Reading a nanobody interface, one step at a time

The starting design is a nanobody modelled against a bacterial integron gene cassette protein. All structures and outcomes here are in silico predictions, not measurements.

Target sequence: MSEYKFTQYFENDVLLKRPYLKKEWCIRVIQNPLKCEPQENNRFRFWGIIPEFDNKILRVITLENKTTIHNAFPDRRFKL

Starting design: QVQLQESGGGLVQAGGSLRLSCAASGNIDSIVVMGWYRQAPGKERELVASIFRSGTTYYADSVKGRFTISRDNAKNTVYLQMNSLKPEDTAVYYCAATALVPPGPGGPELELGDYWGQGTQVTVSS

This is the structural model for those sequences.
């Protein structure tokens, strides 16, 4: 199984700002993406559905390795 | 574009088991996640379990260890095996699917659509 990690920014900023987020949601999005694409600073962004969070779409941003989670938030304006 | 047909509900004594089935038809390749919801009288509908195309599953805390969701890809059917049933599991159970909706005549955009079965009653007597 892939080992997933979370940056200090995620732990100390993102989760404090968004206490409703669960780390397991971020991992699930990476494993079941609707879409994945590269973004600036050698990062990747993923979108996925969280059924138990009212089917909201979560954007998850990883470092280059696609397994270190840096940021996550609900993305109300996502379109494929 | 996606049709869901449930079966397998009924009356069972506490401690018993039931297996629900949900057969999907239509544009099944567009389905991203399927699952089961339930609604007891006077309560809001709640997610019970879900399964992604990859096989990844989710379970509500109230059913973990007792219920198992699985998929038979050859039959396009999702199952909910319900063991150690309790009276509080009494509800109407709904199969649901979330799918990518094909582009309409006006554009190439894809959207997510939710599809629901008709519901099947599960009654657990003490």

Numbering is sequential along each chain, not an antibody scheme, and residues belong to the binder unless marked as the target's.

Val32 in CDR1, with Thr98 and Leu112 in CDR3, covers a hydrophobic strand patch formed by target Leu34, Ile49 and Ile57. Leu100 and Leu110, also in CDR3, meet the target's C-terminal Leu80. In CDR2, Phe52 lies against target Arg28, Asn32 and Pro51, while Ser54 and Thr56 hydrogen-bond to target Asn32. Ser50, Tyr58 and framework Leu47 rest on the loop holding target Pro51 and Glu52. Each step is compared with the baseline, the best design so far.

Problem. Might the Thr98Asn variant be expected to bind the target more poorly?

Solution. Yes, much poorer binding is expected. Thr98 packs against target Ile49, whereas the variant has no reliable pose. In this background, exchanging threonine's branched, methyl-bearing side chain for an amide may remove needed support.

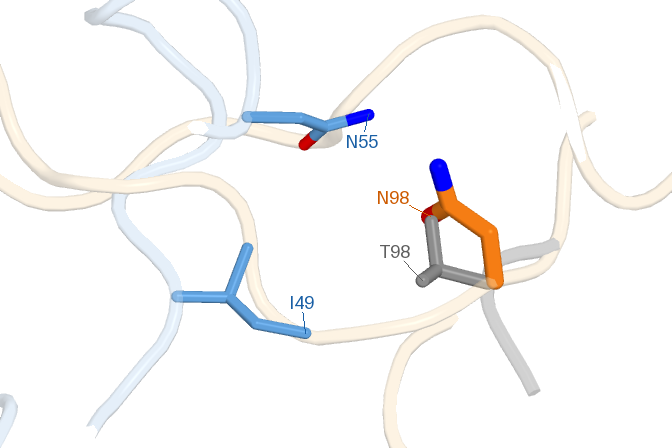
Thr98Asn laid onto the baseline pose near target Ile49 and Asn55, with the old side chain gray, the new one orange and target residues blue. These views use one predicted model apiece and draw its polar contacts as dashes; the text follows the consensus of the predictions, so the two can differ.

Problem. Does Phe52His/Ser54Asp/Glu109Tyr reduce predicted binding?

Solution. Yes, sharply, and the model cannot place the variant with confidence. Histidine offers a smaller, more polar ring to target Arg28, Asn32 and Pro51, and aspartate puts a charge where serine bonds to target Asn32. Glu109 has no steady contact, so the CDR2 pair is the likelier cause.

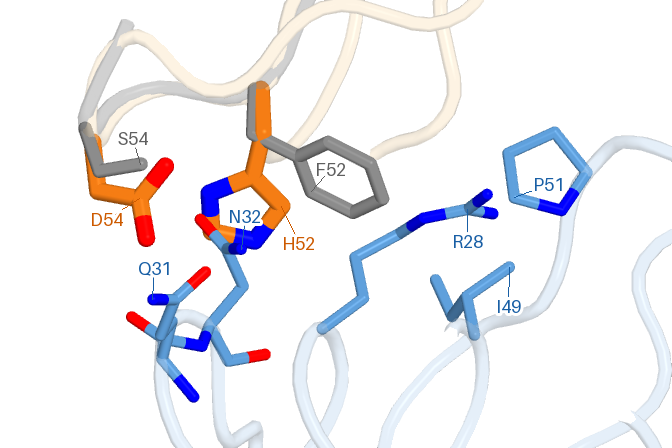
Phe52His and Ser54Asp laid onto the baseline pose near target Arg28, Asn32 and Pro51.

Problem. Evaluate the effect of Tyr58Gly/Leu110Tyr/Leu112Pro on predicted affinity.

Solution. Predicted affinity falls steeply, and no dependable pose emerges. Glycine removes the ring lying on target Glu52, tyrosine adds bulk at target Leu80, and proline constrains the backbone over the hydrophobic patch. Their shares cannot be separated.

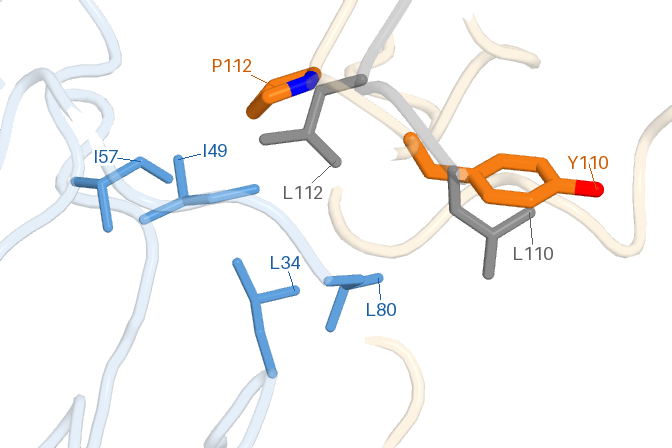
Leu112Pro and Leu110Tyr with target Leu34, Ile49, Ile57 and Leu80.

Problem. Is Phe52Leu/Leu100Val/Leu112Tyr predicted to bind worse than the baseline?

Solution. Yes, far worse, with its placement uncertain. All three side chains stay largely hydrophobic, so shape may matter: position 52 loses its flat ring, valine has less reach toward target Leu80, and tyrosine may crowd target Ile49 and Ile57.

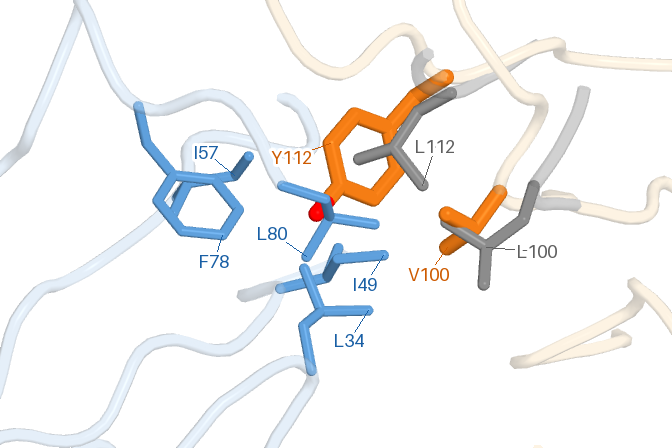
Leu112Tyr and Leu100Val laid onto the baseline pose near target Leu34, Ile49, Ile57 and Leu80.

Problem. Might Ser54Thr/Leu112Thr/Asp114Ile be expected to bind more poorly?

Solution. No; it should bind better, and it becomes the baseline. Thr54 keeps the hydrogen bond to target Asn32 and adds packing there, plausibly through its methyl group. Thr112 only grazes target Ile49 and Ile57, and CDR3 position 114 skims target Asn55 both before and after. Framework Tyr37 gains a hydrogen bond to target Asn55, Leu100 shifts to target Leu34, and packing on target Leu80 is lost. No single substitution can claim the net gain.

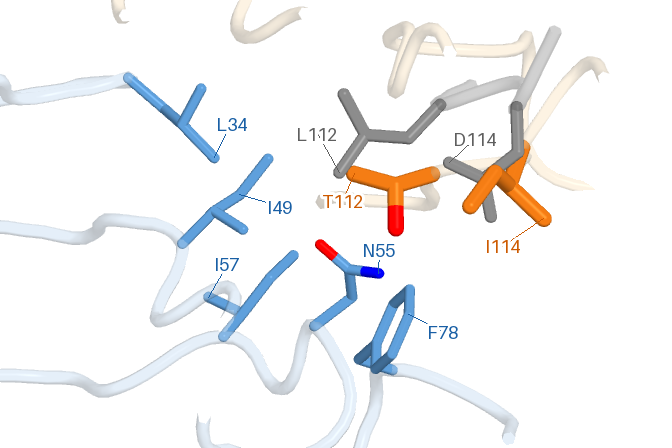
Leu112Thr and Asp114Ile with target Leu34, Ile49, Asn55 and Ile57.

Problem. Does Leu100Phe/Pro108Ile/Leu110Pro reduce modelled binding?

Solution. Yes, greatly, leaving no trustworthy pose. In the baseline, Leu100 rests on target Leu34, Pro108 rests on target Arg77, and Leu110 brushes target Trp47 and Phe78. Removing one proline and adding another may reshape CDR3, and phenylalanine needs more room.

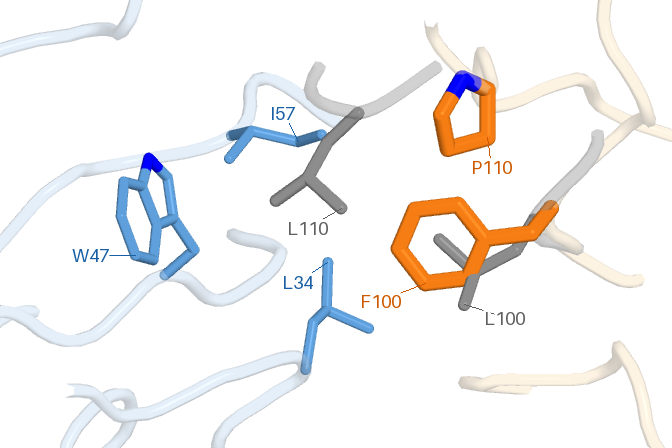
Leu110Pro and Leu100Phe laid onto the baseline pose near target Leu34, Trp47 and Ile57.

Problem. Evaluate the effect of Thr54Asn/Thr98Asn on computed affinity.

Solution. Computed affinity decreases. Yet Asn54 keeps both the bond and the packing with target Asn32, Asn98 stays on target Ile49 while adding a hydrogen bond to target Asn55, and Thr112 now packs on target Ile49. The contacts do not explain the decline.

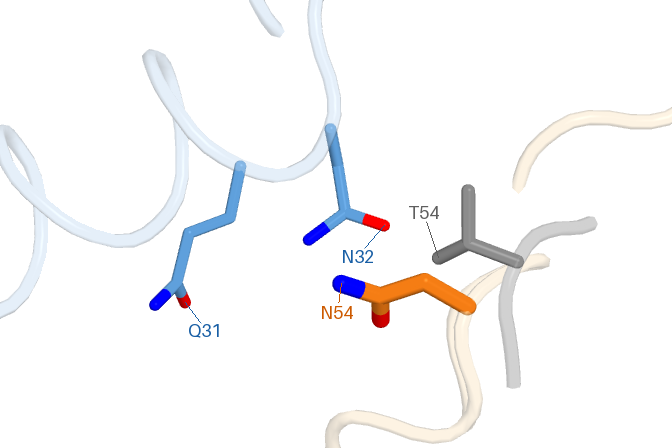
Thr54Asn with target Gln31 and Asn32.

Problem. Is Val32Leu/Pro108Ile/Ile114Leu predicted to bind worse than the baseline?

Solution. Yes, much worse, and the model settles on no clear pose. A longer residue at 32 may crowd target Leu34, and losing Pro108 may loosen the loop at target Arg77. Ile114 has only a marginal contact with target Asn55 to lose.

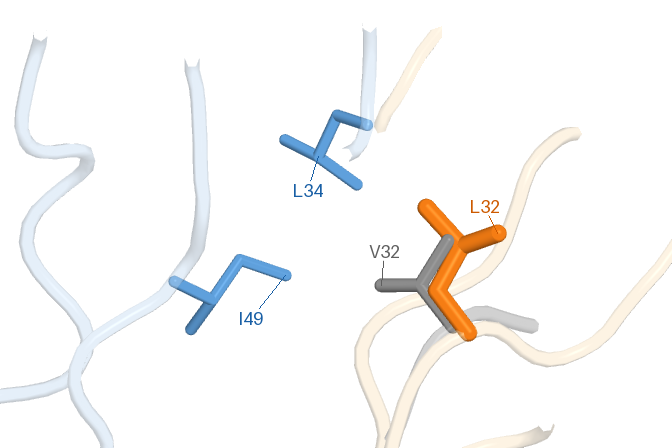
Val32Leu with target Leu34 and Ile49.

Problem. Might Thr54Asn/Pro108Trp be expected to bind more poorly?

Solution. Yes, far poorer binding is expected, without a reliable pose. Asn54 can reach target Asn32, as seen earlier, so suspicion falls on the bulky tryptophan replacing proline at target Arg77. Every replacement of Pro108 has fared badly, though always alongside other substitutions.

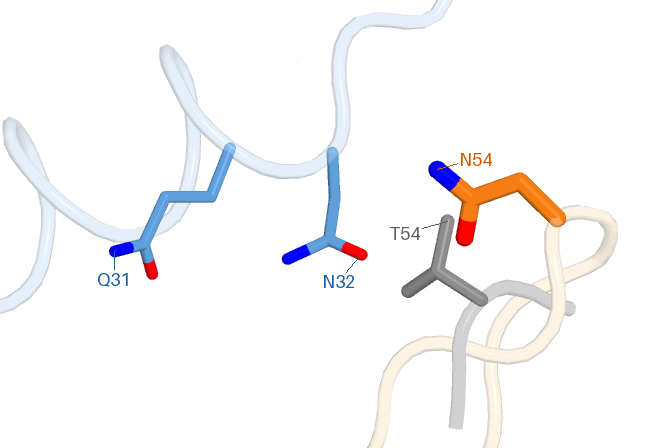
Thr54Asn with target Gln31 and Asn32.

Problem. Does Pro103Ser/Thr112Leu reduce predicted binding?

Solution. No, it increases it greatly, and both substitutions enter the baseline. Restored Leu112 packs on target Ile49 and Ile57, which threonine hardly reached. In CDR3, Ser103 brushes target Lys79, where proline had no steady contact. Leu100 leaves target Leu34, while Leu110 regains target Leu80 and forms a backbone-to-backbone hydrogen bond with it. A better-filled patch and a freer loop may both contribute.

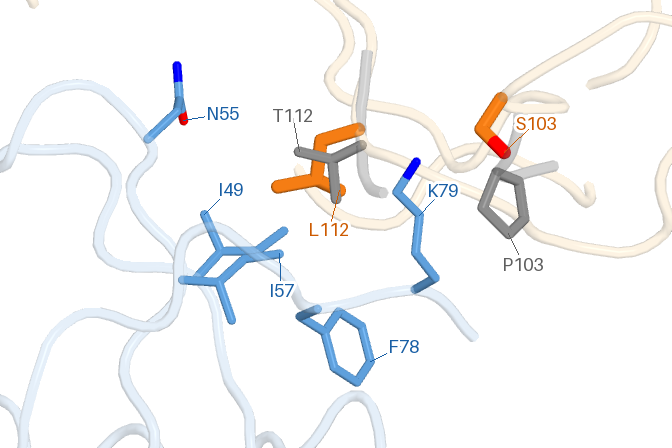
Thr112Leu and Pro103Ser with target Ile49, Ile57 and Lys79.

Problem. Evaluate the effect of Thr56Leu/Thr98Leu on predicted affinity.

Solution. Predicted affinity drops heavily. Leu56 packs on target Arg28 and Asn32 but has no hydroxyl to bond with the latter, and Phe52 also loses its packing on that asparagine. Leu98 presses on target Ile49 and Asn55, which threonine by now only grazes. Extra nonpolar contact apparently does not compensate at these partly polar sites.

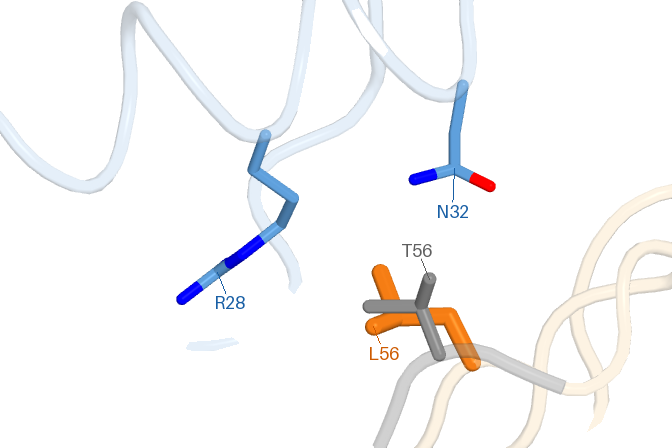
Thr56Leu with target Arg28 and Asn32.

Problem. Is Ser103Val/Leu110Tyr/Glu111Thr predicted to bind worse than the baseline?

Solution. No, it is about equivalent, and the baseline stays. Val103 loses the light touch on target Lys79, and Tyr110 packs on target Leu80 without the backbone bond. Thr111 gives up a CDR3 salt bridge to target Lys79, but Glu109 forms one instead. Gains and losses may be cancelling.

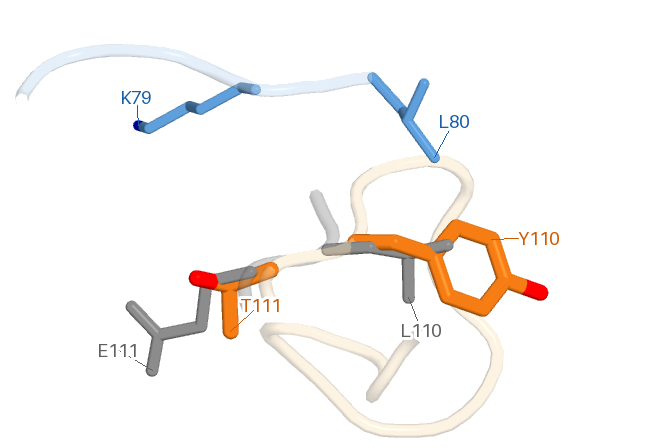
Leu110Tyr and Glu111Thr with target Lys79 and Leu80.

Problem. Might Glu111Thr alone be expected to bind more poorly?

Solution. No; it should bind better, and it is carried forward. The salt bridge to target Lys79 disappears and threonine makes no steady contact, so the contacts offer no explanation. Exposed salt bridges often contribute little, because both charges are well solvated when apart. The result also suggests that Ser103Val and Leu110Tyr together offset this gain in the previous step.

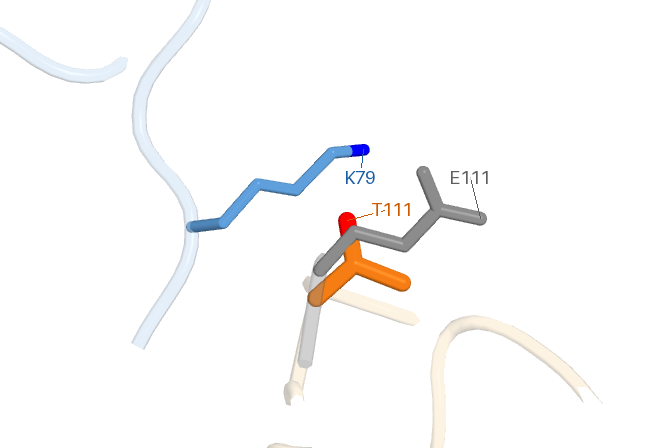
Glu111Thr with target Lys79.

Problem. Does Thr98Asn/Ser103Thr reduce modelled binding?

Solution. No, it increases it, and the pair joins the baseline. Asn98 turns a glancing contact into a hydrogen bond with target Asn55. Thr103 packs on target Lys79, which serine no longer steadily reaches. Asn98 appeared in two poorer variants earlier, so either its value depends on its surroundings or Thr103 supplies the gain.

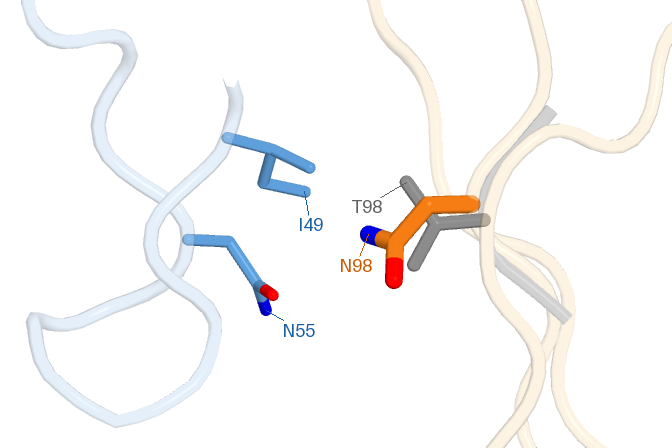
Thr98Asn with target Ile49 and Asn55.

Problem. Evaluate the effect of Val33Leu/Leu100Asp on computed affinity.

Solution. Computed affinity decreases sharply, and the pose becomes uncertain. Val33 in CDR1 only brushes target Ile49 and Pro51, as Leu100 does target Leu80. Even so, there may be no room for a longer side chain at 33, or little tolerance for a charge at 100.

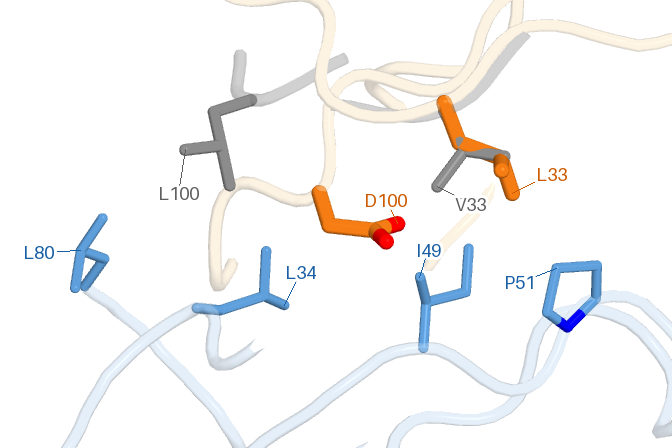
Leu100Asp and Val33Leu laid onto the baseline pose near target Leu34, Ile49, Pro51 and Leu80.

Problem. Is Val32Gly/Tyr58Glu predicted to bind worse than the baseline?

Solution. Yes, far worse, with no convincing placement. Glycine removes the side chain covering target Leu34, and glutamate replaces the ring on target Glu52 with a like charge. Lost packing and repulsion are both plausible causes.

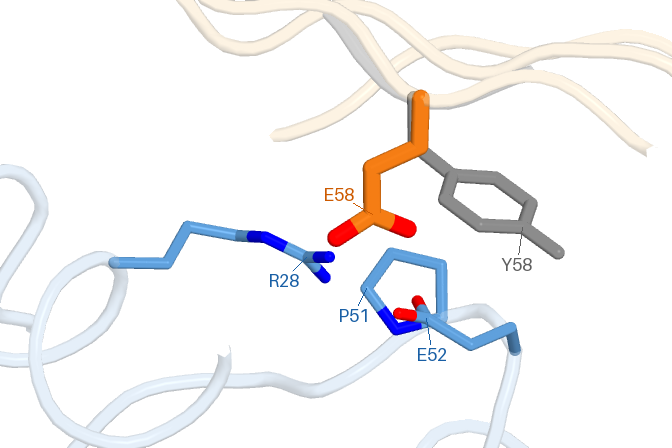
Tyr58Glu laid onto the baseline pose near target Arg28, Pro51 and Glu52.

Problem. Might Thr54Ser/Leu110Pro be expected to bind more poorly?

Solution. Yes, poorer binding is expected. Ser54 keeps the hydrogen bond to target Asn32 but loses the packing. Pro110, which has no backbone NH, still rests on target Leu80 but loses the backbone bond. Thr103 also slips off target Lys79. Any of these losses could contribute.

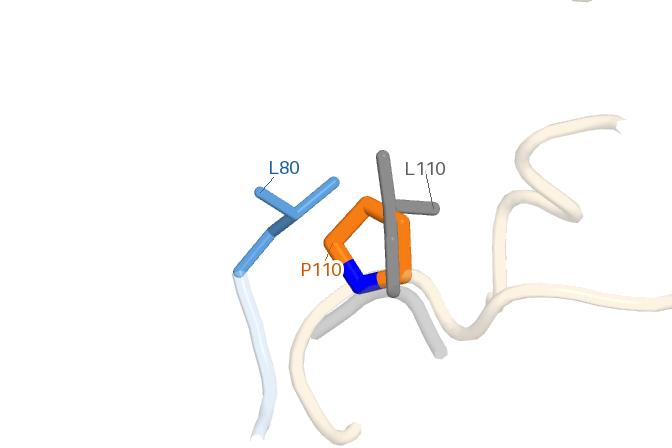
Leu110Pro with target Leu80.

Problem. Does Phe52Leu/Leu110His reduce predicted binding?

Solution. Yes, severely, and no reliable pose is found. Leucine probably cannot match the ring's span across target Arg28, Asn32 and Pro51, and histidine is a more polar partner for target Leu80. Every replacement of Phe52 fares badly, although none is tested alone.

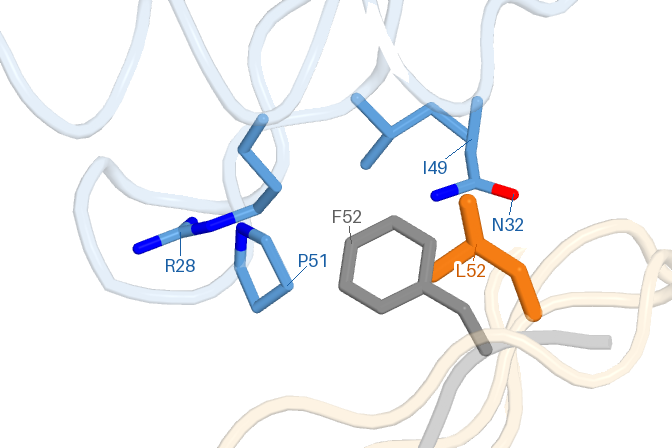
Phe52Leu with target Arg28, Asn32, Ile49 and Pro51.

The best design overall carries Ser54Thr/Thr98Asn/Pro103Thr/Glu111Thr/Asp114Ile. It is predicted to bind far better than the start, with a confidently modelled interface.

Final design: QVQLQESGGGLVQAGGSLRLSCAASGNIDSIVVMGWYRQAPGKERELVASIFRTGTTYYADSVKGRFTISRDNAKNTVYLQMNSLKPEDTAVYYCAANALVPTGPGGPELTLGIYWGQGTQVTVSS

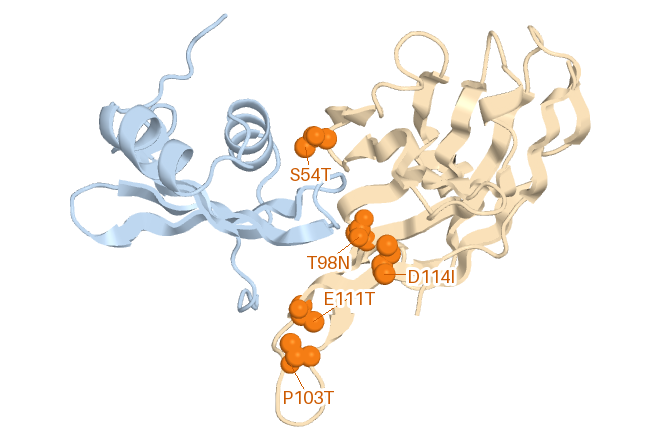
The final complex, with the target pale blue, the binder pale orange and side chains that differ from the start as orange spheres.

What does this target want from a binder? The predictions favor aliphatic cover for its strand patch, with valine at 32 on target Leu34 and leucine at 112 on target Ile49 and Ile57. They favor an aromatic ring at 52, flanked by threonines at 54 and 56 that hydrogen-bond to target Asn32, and Leu47, Ser50 and Tyr58 along target Pro51 and Glu52. Target Asn55 takes hydrogen bonds from Tyr37 and, in the final background, Asn98. At the target's tail, they favor threonine at 103 against Lys79, leucine at 110 packing and backbone-bonding with Leu80, and threonine over glutamate at 111.

The predictions disfavor variants that replace Phe52, Val32 or Pro108, remove the hydroxyl at 56, add acids at 54, 58 or 100, or put proline at 110 or 112. These warnings come from combined substitutions, so each is provisional.